# Side-chain swaps in a nanobody against a MerR family regulator

The target is a MerR family transcriptional regulator from Eubacteriales, possibly a single domain of it.

Target sequence: MEDIISMKKLSEQTGIKADTILYYEKIGILPRIERNNRGHRVYELKHKTRLDSIICLKKAGMSLEEIKKYLKLTISERNQMLSDHKKKLEEQMKEVQRIIEIKLKSTQN

Starting nanobody, numbered sequentially rather than by an antibody scheme: EVQLVESGGGLVQAGGSLRLSCVASGIILRLNVLAWYRQPPGNERDWVATIEGGSLMYADSVKGRFTVSRDNAKNTLYLQMNSLEPEDTATYYCWDLKYNIWGQGTLVTVSS

Modelled complex:
Amino acid sequence: MEDIISMKKLSEQTGIKADTILYYEKIGILPRIERNNRGHRVYELKHKTRLDSIICLKKAGMSLEEIKKYLKLTISERNQMLSDHKKKLEEQMKEVQRIIEIKLKSTQN
Amino acid sequence: EVQLVESGGGLVQAGGSLRLSCVASGIILRLNVLAWYRQPPGNERDWVATIEGGSLMYADSVKGRFTVSRDNAKNTLYLQMNSLEPEDTATYYCWDLKYNIWGQGTLVTVSS
């Protein structure tokens, strides 16, 4: 028995506000959602799984535009994108550390 | 306390241009996901454009004609609309994803 998830239940389970879920549909991160005979959106577990993945990728510092591209990629392409993103974050960390070191030395004067 | 206020709407001839503004108070827009939506008469709100940091996204119907930008010093989101068509007639809203707040809207009417 495949469970159907209401907007309210999906929002509660993911912690994503309803307007944000609707926004993700509009920008194409979620697929077009089916509606029941009363016009209410009907979500499935696959939509919750995708929202949980979006949450994780956002926490990793990816923009919604990057996430949209990521979700269209093959597994191999996704791995490459994640590797490139990791390298980018490592470079940013080094630059932040350099800036902080400079600021710490200037307060010692 | 948190508020978004749109302005800059009006009547313009087809082929013309307008720049919409969305001024924020009670929040700092710099790091938020910010979007423009529009609601044509008798229709649902529809997504137009998004800015997230340096990342920009546009609906296909406006790509190449509309440009979203942000002025951090003025805490203001802009939508530059060029080559306007009658189908662009709508009430335009700004939306902040983090706080899930909407402005009151500004009406744009494009006449032929």

All structures and binding effects described here are computed predictions, and none comes from experiment.

## Round 1: positions 50 and 99

The binder variant combining threonine 50 to glutamine in CDR2 with tyrosine 99 to serine in CDR3 is expected to bind far less strongly than the starting design, which remains the incumbent. Thr50 hydrogen-bonds to and rests against target Tyr23, while Tyr99 only grazes target Lys17. The variant cannot be placed reliably on the target. Glutamine may be too long to preserve the hydrogen bond, but neither swap is tested alone.

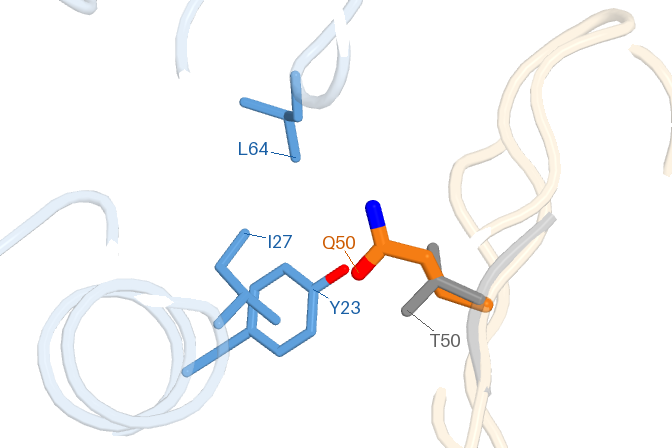
Threonine 50 to glutamine, overlaid on the earlier pose near target Tyr23, Ile27 and Leu64, with the old side chain gray, the new one orange and target residues blue. Here and below, any dashes link polar atoms that lie close in one sampled model; only those that persist from model to model count as bonds in the text.

## Round 2: positions 54 and 100

Bearing glycine 54 to asparagine in CDR2 and asparagine 100 to serine in CDR3, the binder is predicted to bind more strongly. Position 54 makes no lasting target contact in either form. Asn100 lies against target Lys17 and Asp19, whereas Ser100 hydrogen-bonds to Asp19, a carboxylate well suited to a small hydroxyl donor. Both swaps pass into the new incumbent.

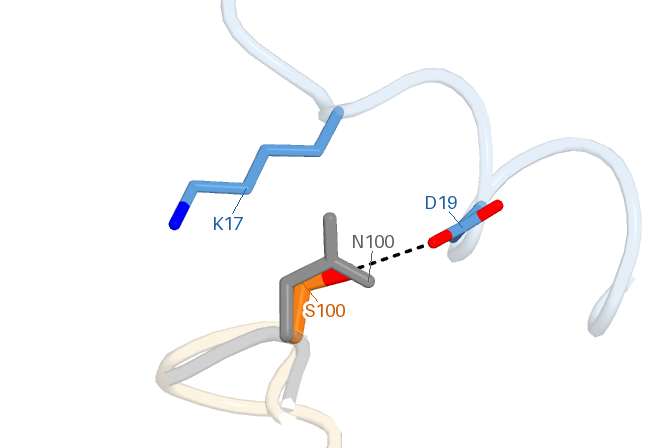
Asparagine 100 to serine, beside target Lys17 and Asp19.

## Round 3: positions 33, 50 and 95

Modelled with the target, the variant with valine 33 to threonine, threonine 50 to asparagine and tryptophan 95 to lysine is seemingly a much weaker binder. In the incumbent, Val33 of CDR1 meets target Leu64, Thr50 engages Tyr23, and Trp95 of CDR3 spans Asp19, Thr20 and Tyr23. No dependable complex emerges for the variant. All three swaps add polarity, which plausibly undermines the nonpolar packing.

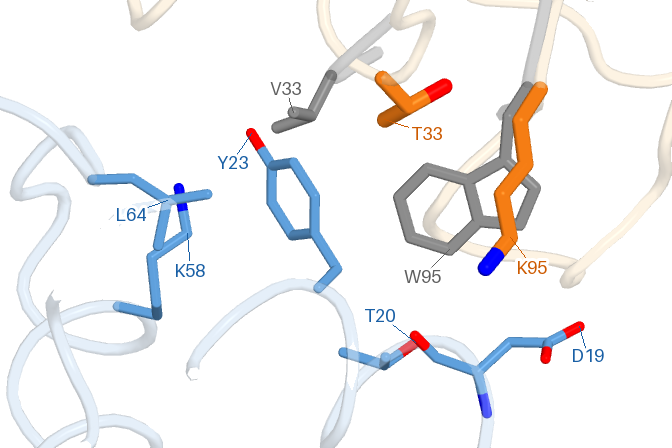
Tryptophan 95 to lysine and valine 33 to threonine, overlaid on the earlier pose near target Asp19, Thr20, Tyr23, Lys58 and Leu64.

## Round 4: positions 57, 95 and 97

Carrying methionine 57 to glutamate, tryptophan 95 to phenylalanine and leucine 97 to tyrosine, the binder is expected to bind far worse than the incumbent. Met57 of CDR2 lies against target Leu64 and Glu65, while Trp95 and Leu97 of CDR3 share Thr20 and Tyr23. The variant's pose is uncertain. Glutamate could repel Glu65 and phenylalanine offers less surface than tryptophan, but the effects cannot be separated.

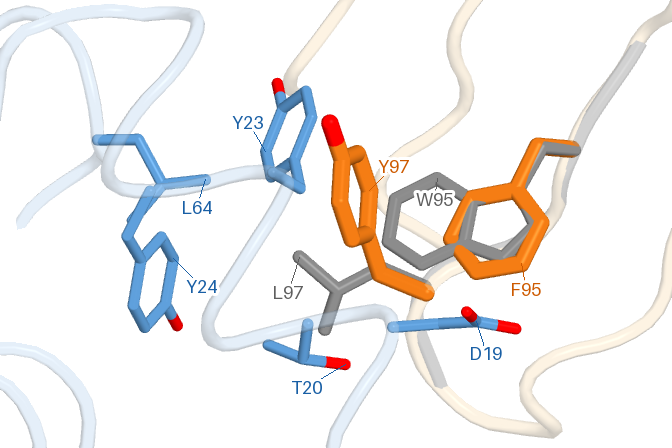
Leucine 97 to tyrosine and tryptophan 95 to phenylalanine, overlaid on the earlier pose near target Asp19, Thr20, Tyr23, Tyr24 and Leu64.

## Round 5: positions 52 and 97

With glutamate 52 to methionine and leucine 97 to serine in place, predicted binding falls sharply. Glu52 of CDR2 forms a salt bridge with target Lys58, touches Ser63 and hydrogen-bonds to the Leu64 backbone. Methionine lacks the carboxylate for this polar network, and serine has little of leucine's surface to offer target Thr20 and Tyr23. Either loss might explain why no trustworthy pose is found.

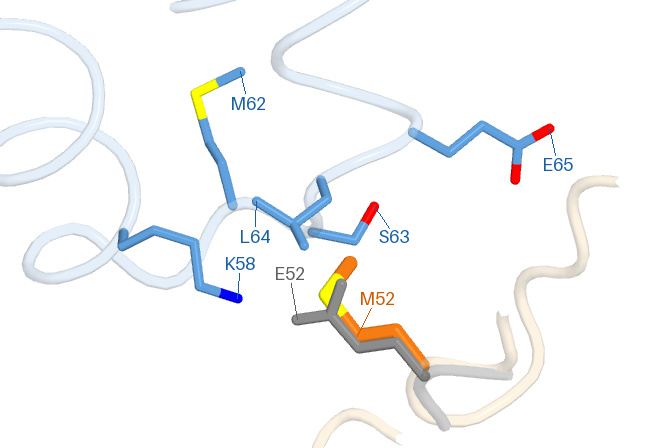
Glutamate 52 to methionine, overlaid on the earlier pose near target Lys58, Met62, Ser63, Leu64 and Glu65.

## Round 6: position 55

The serine 55 to histidine variant is predicted to bind less strongly. Ser55, in CDR2, hydrogen-bonds to target Glu65. His55 retains a hydrogen bond to that residue and also presses against Ser63, Glu65 and Glu66. The added contact does not account for the decline, though a bulky ring may fit this polar spot less comfortably than a small hydroxyl.

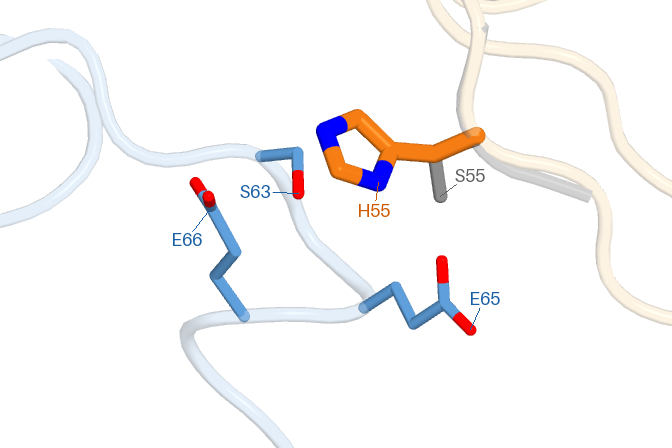
Serine 55 to histidine, beside target Ser63, Glu65 and Glu66.

## Round 7: positions 52, 57 and 100

Bearing glutamate 52 to isoleucine, methionine 57 to asparagine and serine 100 to tyrosine, the binder is computed to bind much less strongly. The swaps remove the charge paired with target Lys58, shorten the side chain lying over Leu64 and Glu65, and put a large ring where serine bonds to Asp19. Any of these could matter, and the model gives no reliable arrangement in which to examine them.

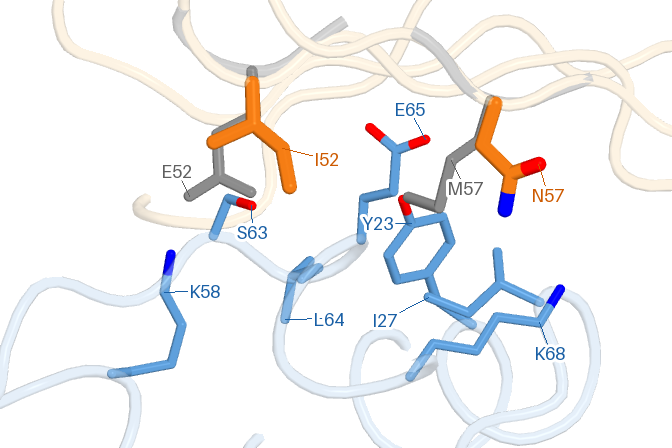
Glutamate 52 to isoleucine and methionine 57 to asparagine, overlaid on the earlier pose near target Tyr23, Ile27, Lys58, Ser63, Leu64, Glu65 and Lys68.

## Round 8: positions 55 and 100

The variant with serine 55 to glutamine and serine 100 to aspartate appears, as modelled, to be a far weaker binder. The two serines hydrogen-bond to acidic target residues, Glu65 and Asp19 respectively. The variant has no well-defined pose. Asp100 would likely bring like charges together, and Gln55 may be too long for the bond that serine makes.

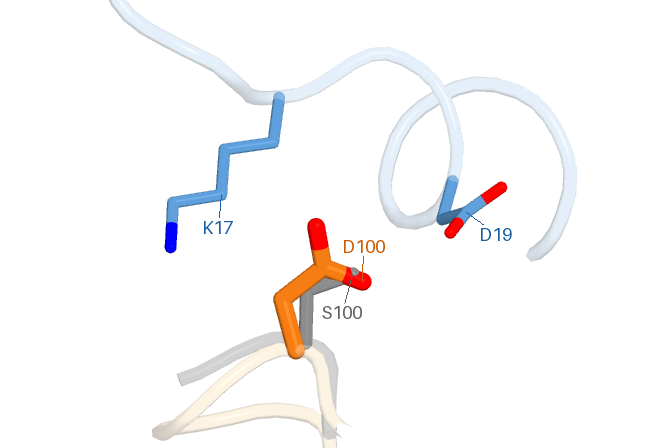
Serine 100 to aspartate, beside target Lys17 and Asp19.

## Round 9: position 56

Carrying leucine 56 to lysine in CDR2, the binder is predicted to bind about as well as the incumbent. Both side chains only brush target Glu65, and the new positive charge gains no salt bridge. The position seems too peripheral for its chemistry to count for much, and Leu56 is kept.

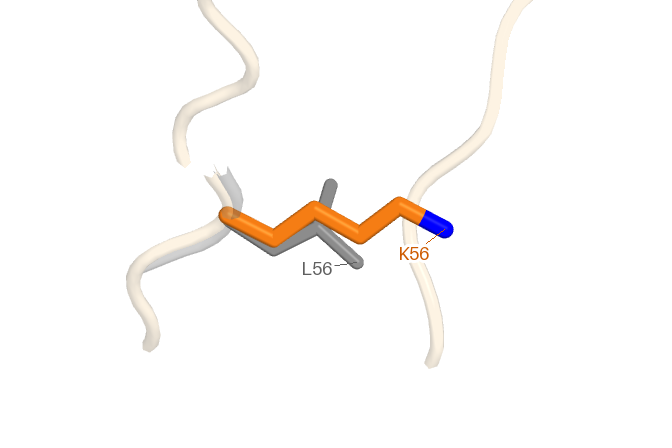
Leucine 56 to lysine, with no target residue near enough to be drawn.

## Round 10: positions 29, 54 and 100

With leucine 29 to valine, asparagine 54 to serine and serine 100 to asparagine in place, computed binding drops steeply. Position 29, in CDR1, and position 54 have no persistent target contact before or after. Asn100 still hydrogen-bonds to target Asp19 and also leans on it. These contacts do not explain so large a loss.

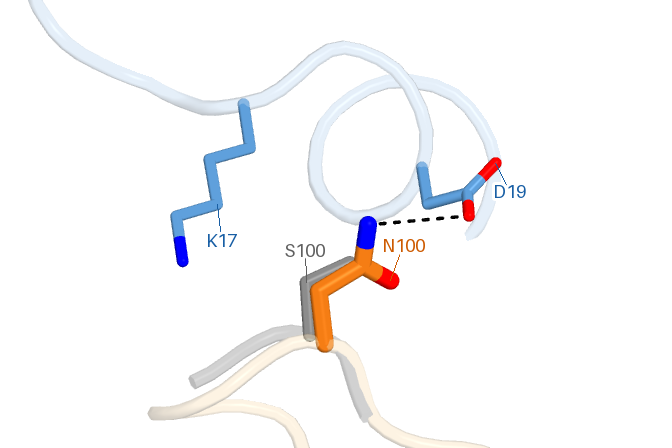
Serine 100 to asparagine in the three-swap variant, beside target Lys17 and Asp19.

## Round 11: position 55

The serine 55 to aspartate variant is predicted to bind far less strongly. Asp55 gives up the hydrogen bond to target Glu65 and bonds to Ser63 instead, while still lying against Glu65. Repulsion between neighboring carboxylates is the likely cost. Together with the milder decline for histidine, this suggests that the site prefers a small, neutral hydrogen-bond donor.

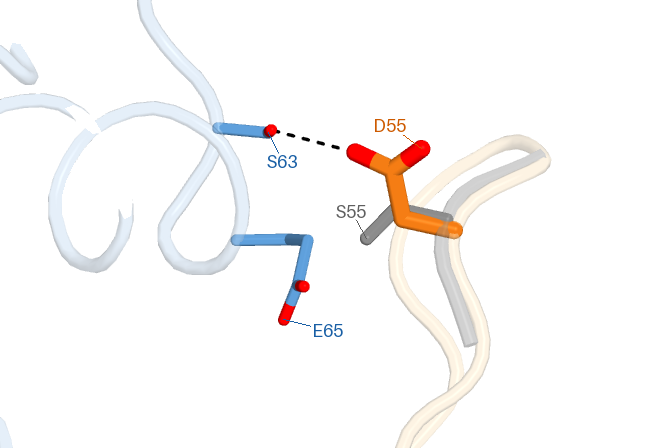
Serine 55 to aspartate, beside target Ser63 and Glu65.

## Round 12: position 100

Bearing serine 100 to asparagine alone, the binder is expected to bind less strongly. Asn100 rests against target Lys17 and Asp19 without serine's hydrogen bond to Asp19. The incumbent's backbone hydrogen bond from binder Tyr99 to target Lys17 also disappears. This reversal supports a contribution from serine in round 2. Because Asn100 bonds to Asp19 in round 10 and still fares badly, serine's advantage may lie in letting the loop sit well.

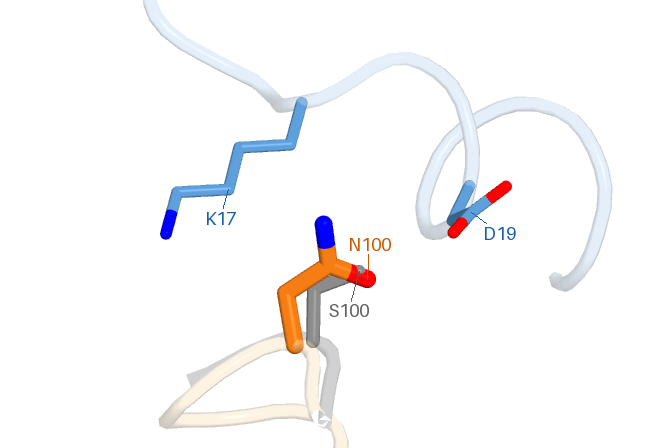
Serine 100 to asparagine as a single swap, beside target Lys17 and Asp19.

## Round 13: positions 55 and 97

As modelled, the variant with serine 55 to threonine and leucine 97 to lysine is seemingly a much poorer binder. Its position on the target is unresolved. Threonine keeps a hydroxyl for target Glu65 but adds a branch, and lysine introduces charge where leucine covers target Thr20 and Tyr23. Burying that charge could be costly, although a penalty from threonine is not excluded.

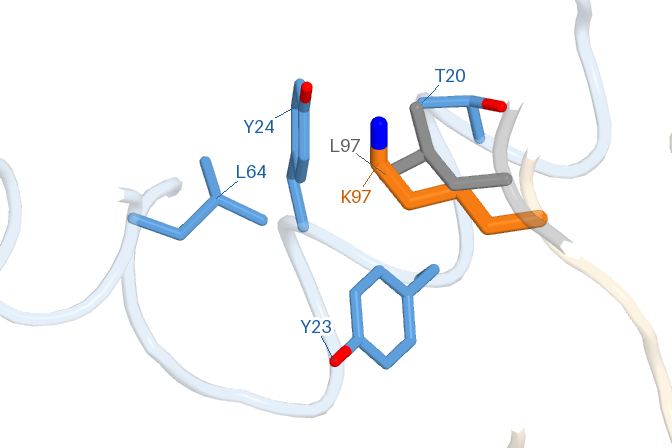
Leucine 97 to lysine, beside target Thr20, Tyr23, Tyr24 and Leu64.

## Round 14: positions 50 and 99

Carrying threonine 50 to arginine and tyrosine 99 to leucine, the binder is predicted to bind far worse than the incumbent. No credible pose results. Tyr99 bonds to target Lys17 through its backbone, which leucine could in principle also do, whereas Thr50 engages target Tyr23 closely. Arginine may crowd that site, but like the glutamine and asparagine tried there, it is not tested alone.

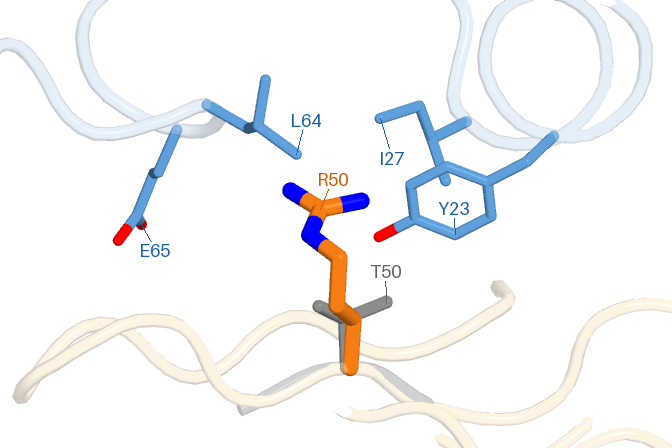
Threonine 50 to arginine, overlaid on the earlier pose near target Tyr23, Ile27, Leu64 and Glu65.

## Round 15: position 97

With leucine 97 to isoleucine in place, modelled binding falls markedly. Ile97 still touches target Thr20 and Tyr23, but binder Val33 loses contact with target Leu64, and binder Tyr99 loses its backbone bond to Lys17. The two side chains are isomers, so shape is the likely cause: branching next to the backbone may shift CDR3 and the binder's seating.

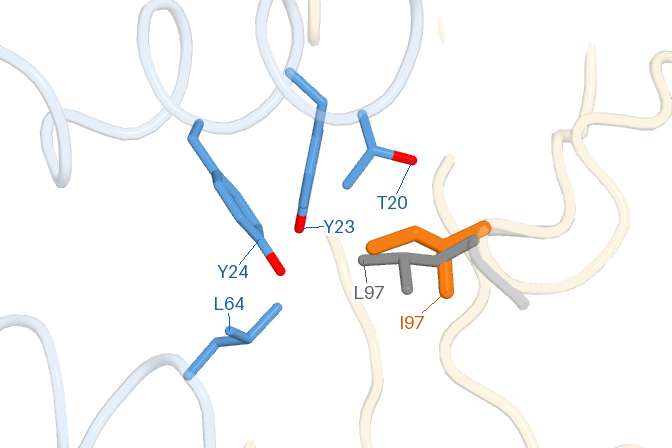
Leucine 97 to isoleucine, beside target Thr20, Tyr23, Tyr24 and Leu64.

## Round 16: position 35

The alanine 35 to valine variant is predicted to bind more strongly. Ala35, in CDR1, scarcely reaches target Tyr23, whereas Val35 sits against it. The added methyl groups appear to fill a gap beside this helix residue, which binder Tyr37, Trp47 and Trp95 also contact. The variant becomes the incumbent.

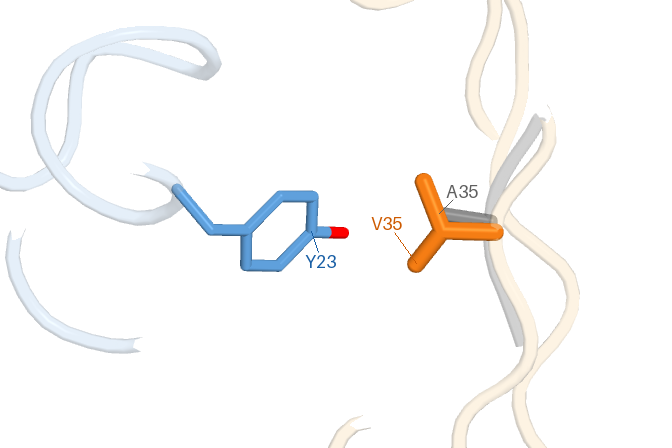
Alanine 35 to valine, beside target Tyr23.

## Round 17: positions 95 and 98

Bearing tryptophan 95 to tyrosine and lysine 98 to glutamate, both in CDR3, the binder is computed to bind much less strongly. Trp95 covers target Asp19, Thr20 and Tyr23, while Lys98 only skims Lys17. The variant cannot be docked with confidence. Tyrosine may not replace the broad indole surface, which would fit the results with lysine and phenylalanine, though the charge reversal could also contribute.

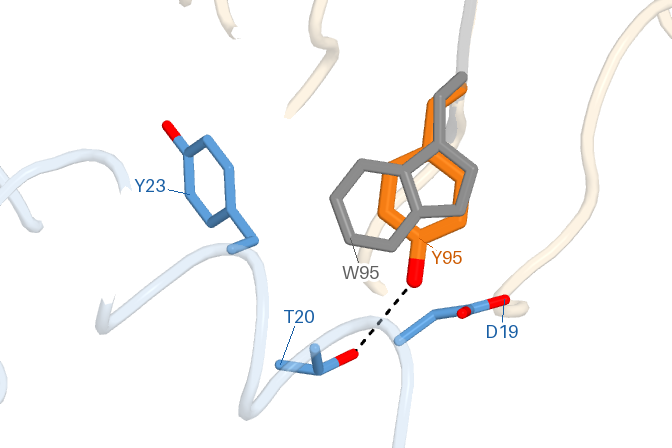
Tryptophan 95 to tyrosine, beside target Asp19, Thr20 and Tyr23.

## Round 18: positions 29, 33 and 97

In the modelled complex, the variant with leucine 29 to valine, valine 33 to isoleucine and leucine 97 to tryptophan is seemingly a stronger binder. Val29 has no stable target contact, and Ile33 maintains contact with target Leu64. Trp97 keeps target Thr20 and Tyr23, extends to Lys58 and hydrogen-bonds to Tyr24, as suits a broad ring with an NH donor. Binder Thr50 no longer nestles against Tyr23 but keeps its hydrogen bond. The gain belongs to the combination, and all three swaps enter the incumbent.

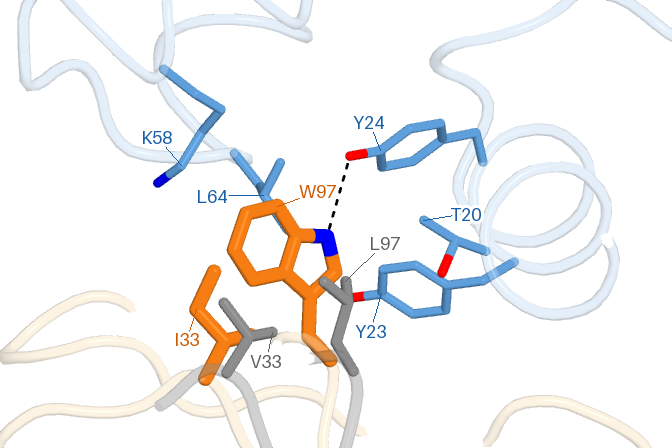
Leucine 97 to tryptophan and valine 33 to isoleucine, beside target Thr20, Tyr23, Tyr24, Lys58 and Leu64.

## Round 19: positions 52 and 55

Carrying glutamate 52 to isoleucine and serine 55 to arginine, the binder is expected to bind far worse than the incumbent. Its binding mode is left undetermined. Isoleucine cannot reproduce Glu52's salt bridge to target Lys58 or its bond to the Leu64 backbone. Arginine complements the charge of target Glu65 but may be too large for serine's place.

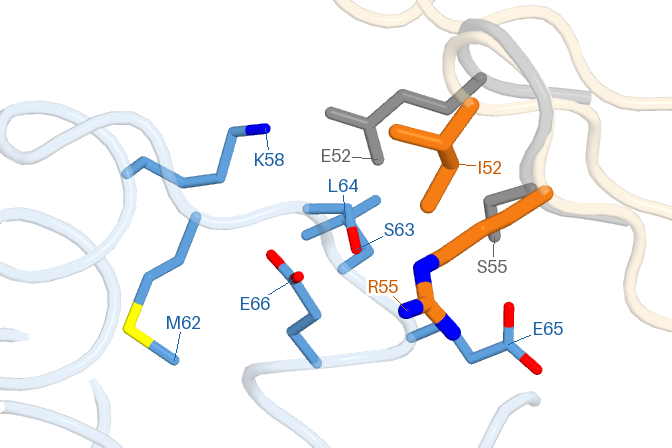
Glutamate 52 to isoleucine and serine 55 to arginine, overlaid on the earlier pose near target Lys58, Met62, Ser63, Leu64, Glu65 and Glu66.

## The resulting design

The best design is the incumbent from round 18, which has a confidently modelled interface and is predicted to bind far better than the start. It carries Asn54 and Ser100 from round 2, Val35 from round 16, and Val29, Ile33 and Trp97 from round 18.

Final sequence: EVQLVESGGGLVQAGGSLRLSCVASGIIVRLNILVWYRQPPGNERDWVATIEGNSLMYADSVKGRFTVSRDNAKNTLYLQMNSLEPEDTATYYCWDWKYSIWGQGTLVTVSS

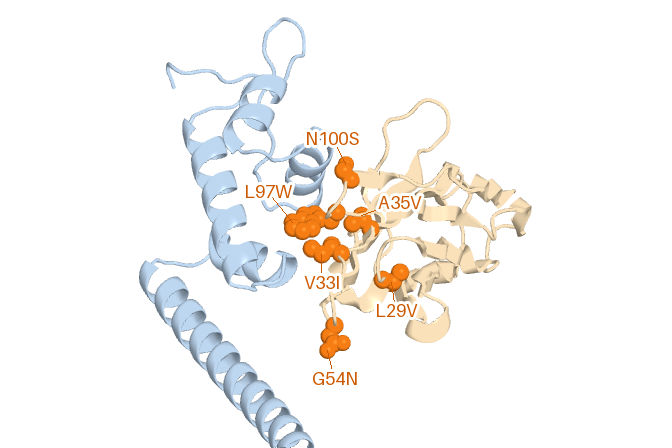
The whole final complex, with the target pale blue, the binder pale orange and side chains that differ from the start as orange spheres.

## What the predictions favor

The predictions favor a nonpolar and aromatic enclosure for target Tyr23, built from binder Val35, Tyr37, Trp47, Trp95 and Trp97, with a hydrogen bond from Thr50. Trp97 also reaches target Tyr24 and Lys58, and binder Ile33 and Met57 supply hydrophobic surface for target Leu64.

Around this center, the favored design pairs acidic side chains with target lysines, Glu52 with Lys58 and framework Asp46 with Lys26, and offers neutral donors to target acids, Ser55 to Glu65 and framework Trp102 to Asp19. Serine is preferred to asparagine at binder position 100, although in the final complex it rests against target Lys17 without its earlier bond to Asp19. The Tyr99 backbone bonds to Lys17.

Single swaps argue against aspartate or histidine at binder position 55, isoleucine at 97 and asparagine at 100, while position 56 tolerates lysine. Every variant replacing Thr50, Glu52, Met57 or Trp95 is predicted to bind far worse, so these residues are best retained, with the caution that each is only ever changed alongside others.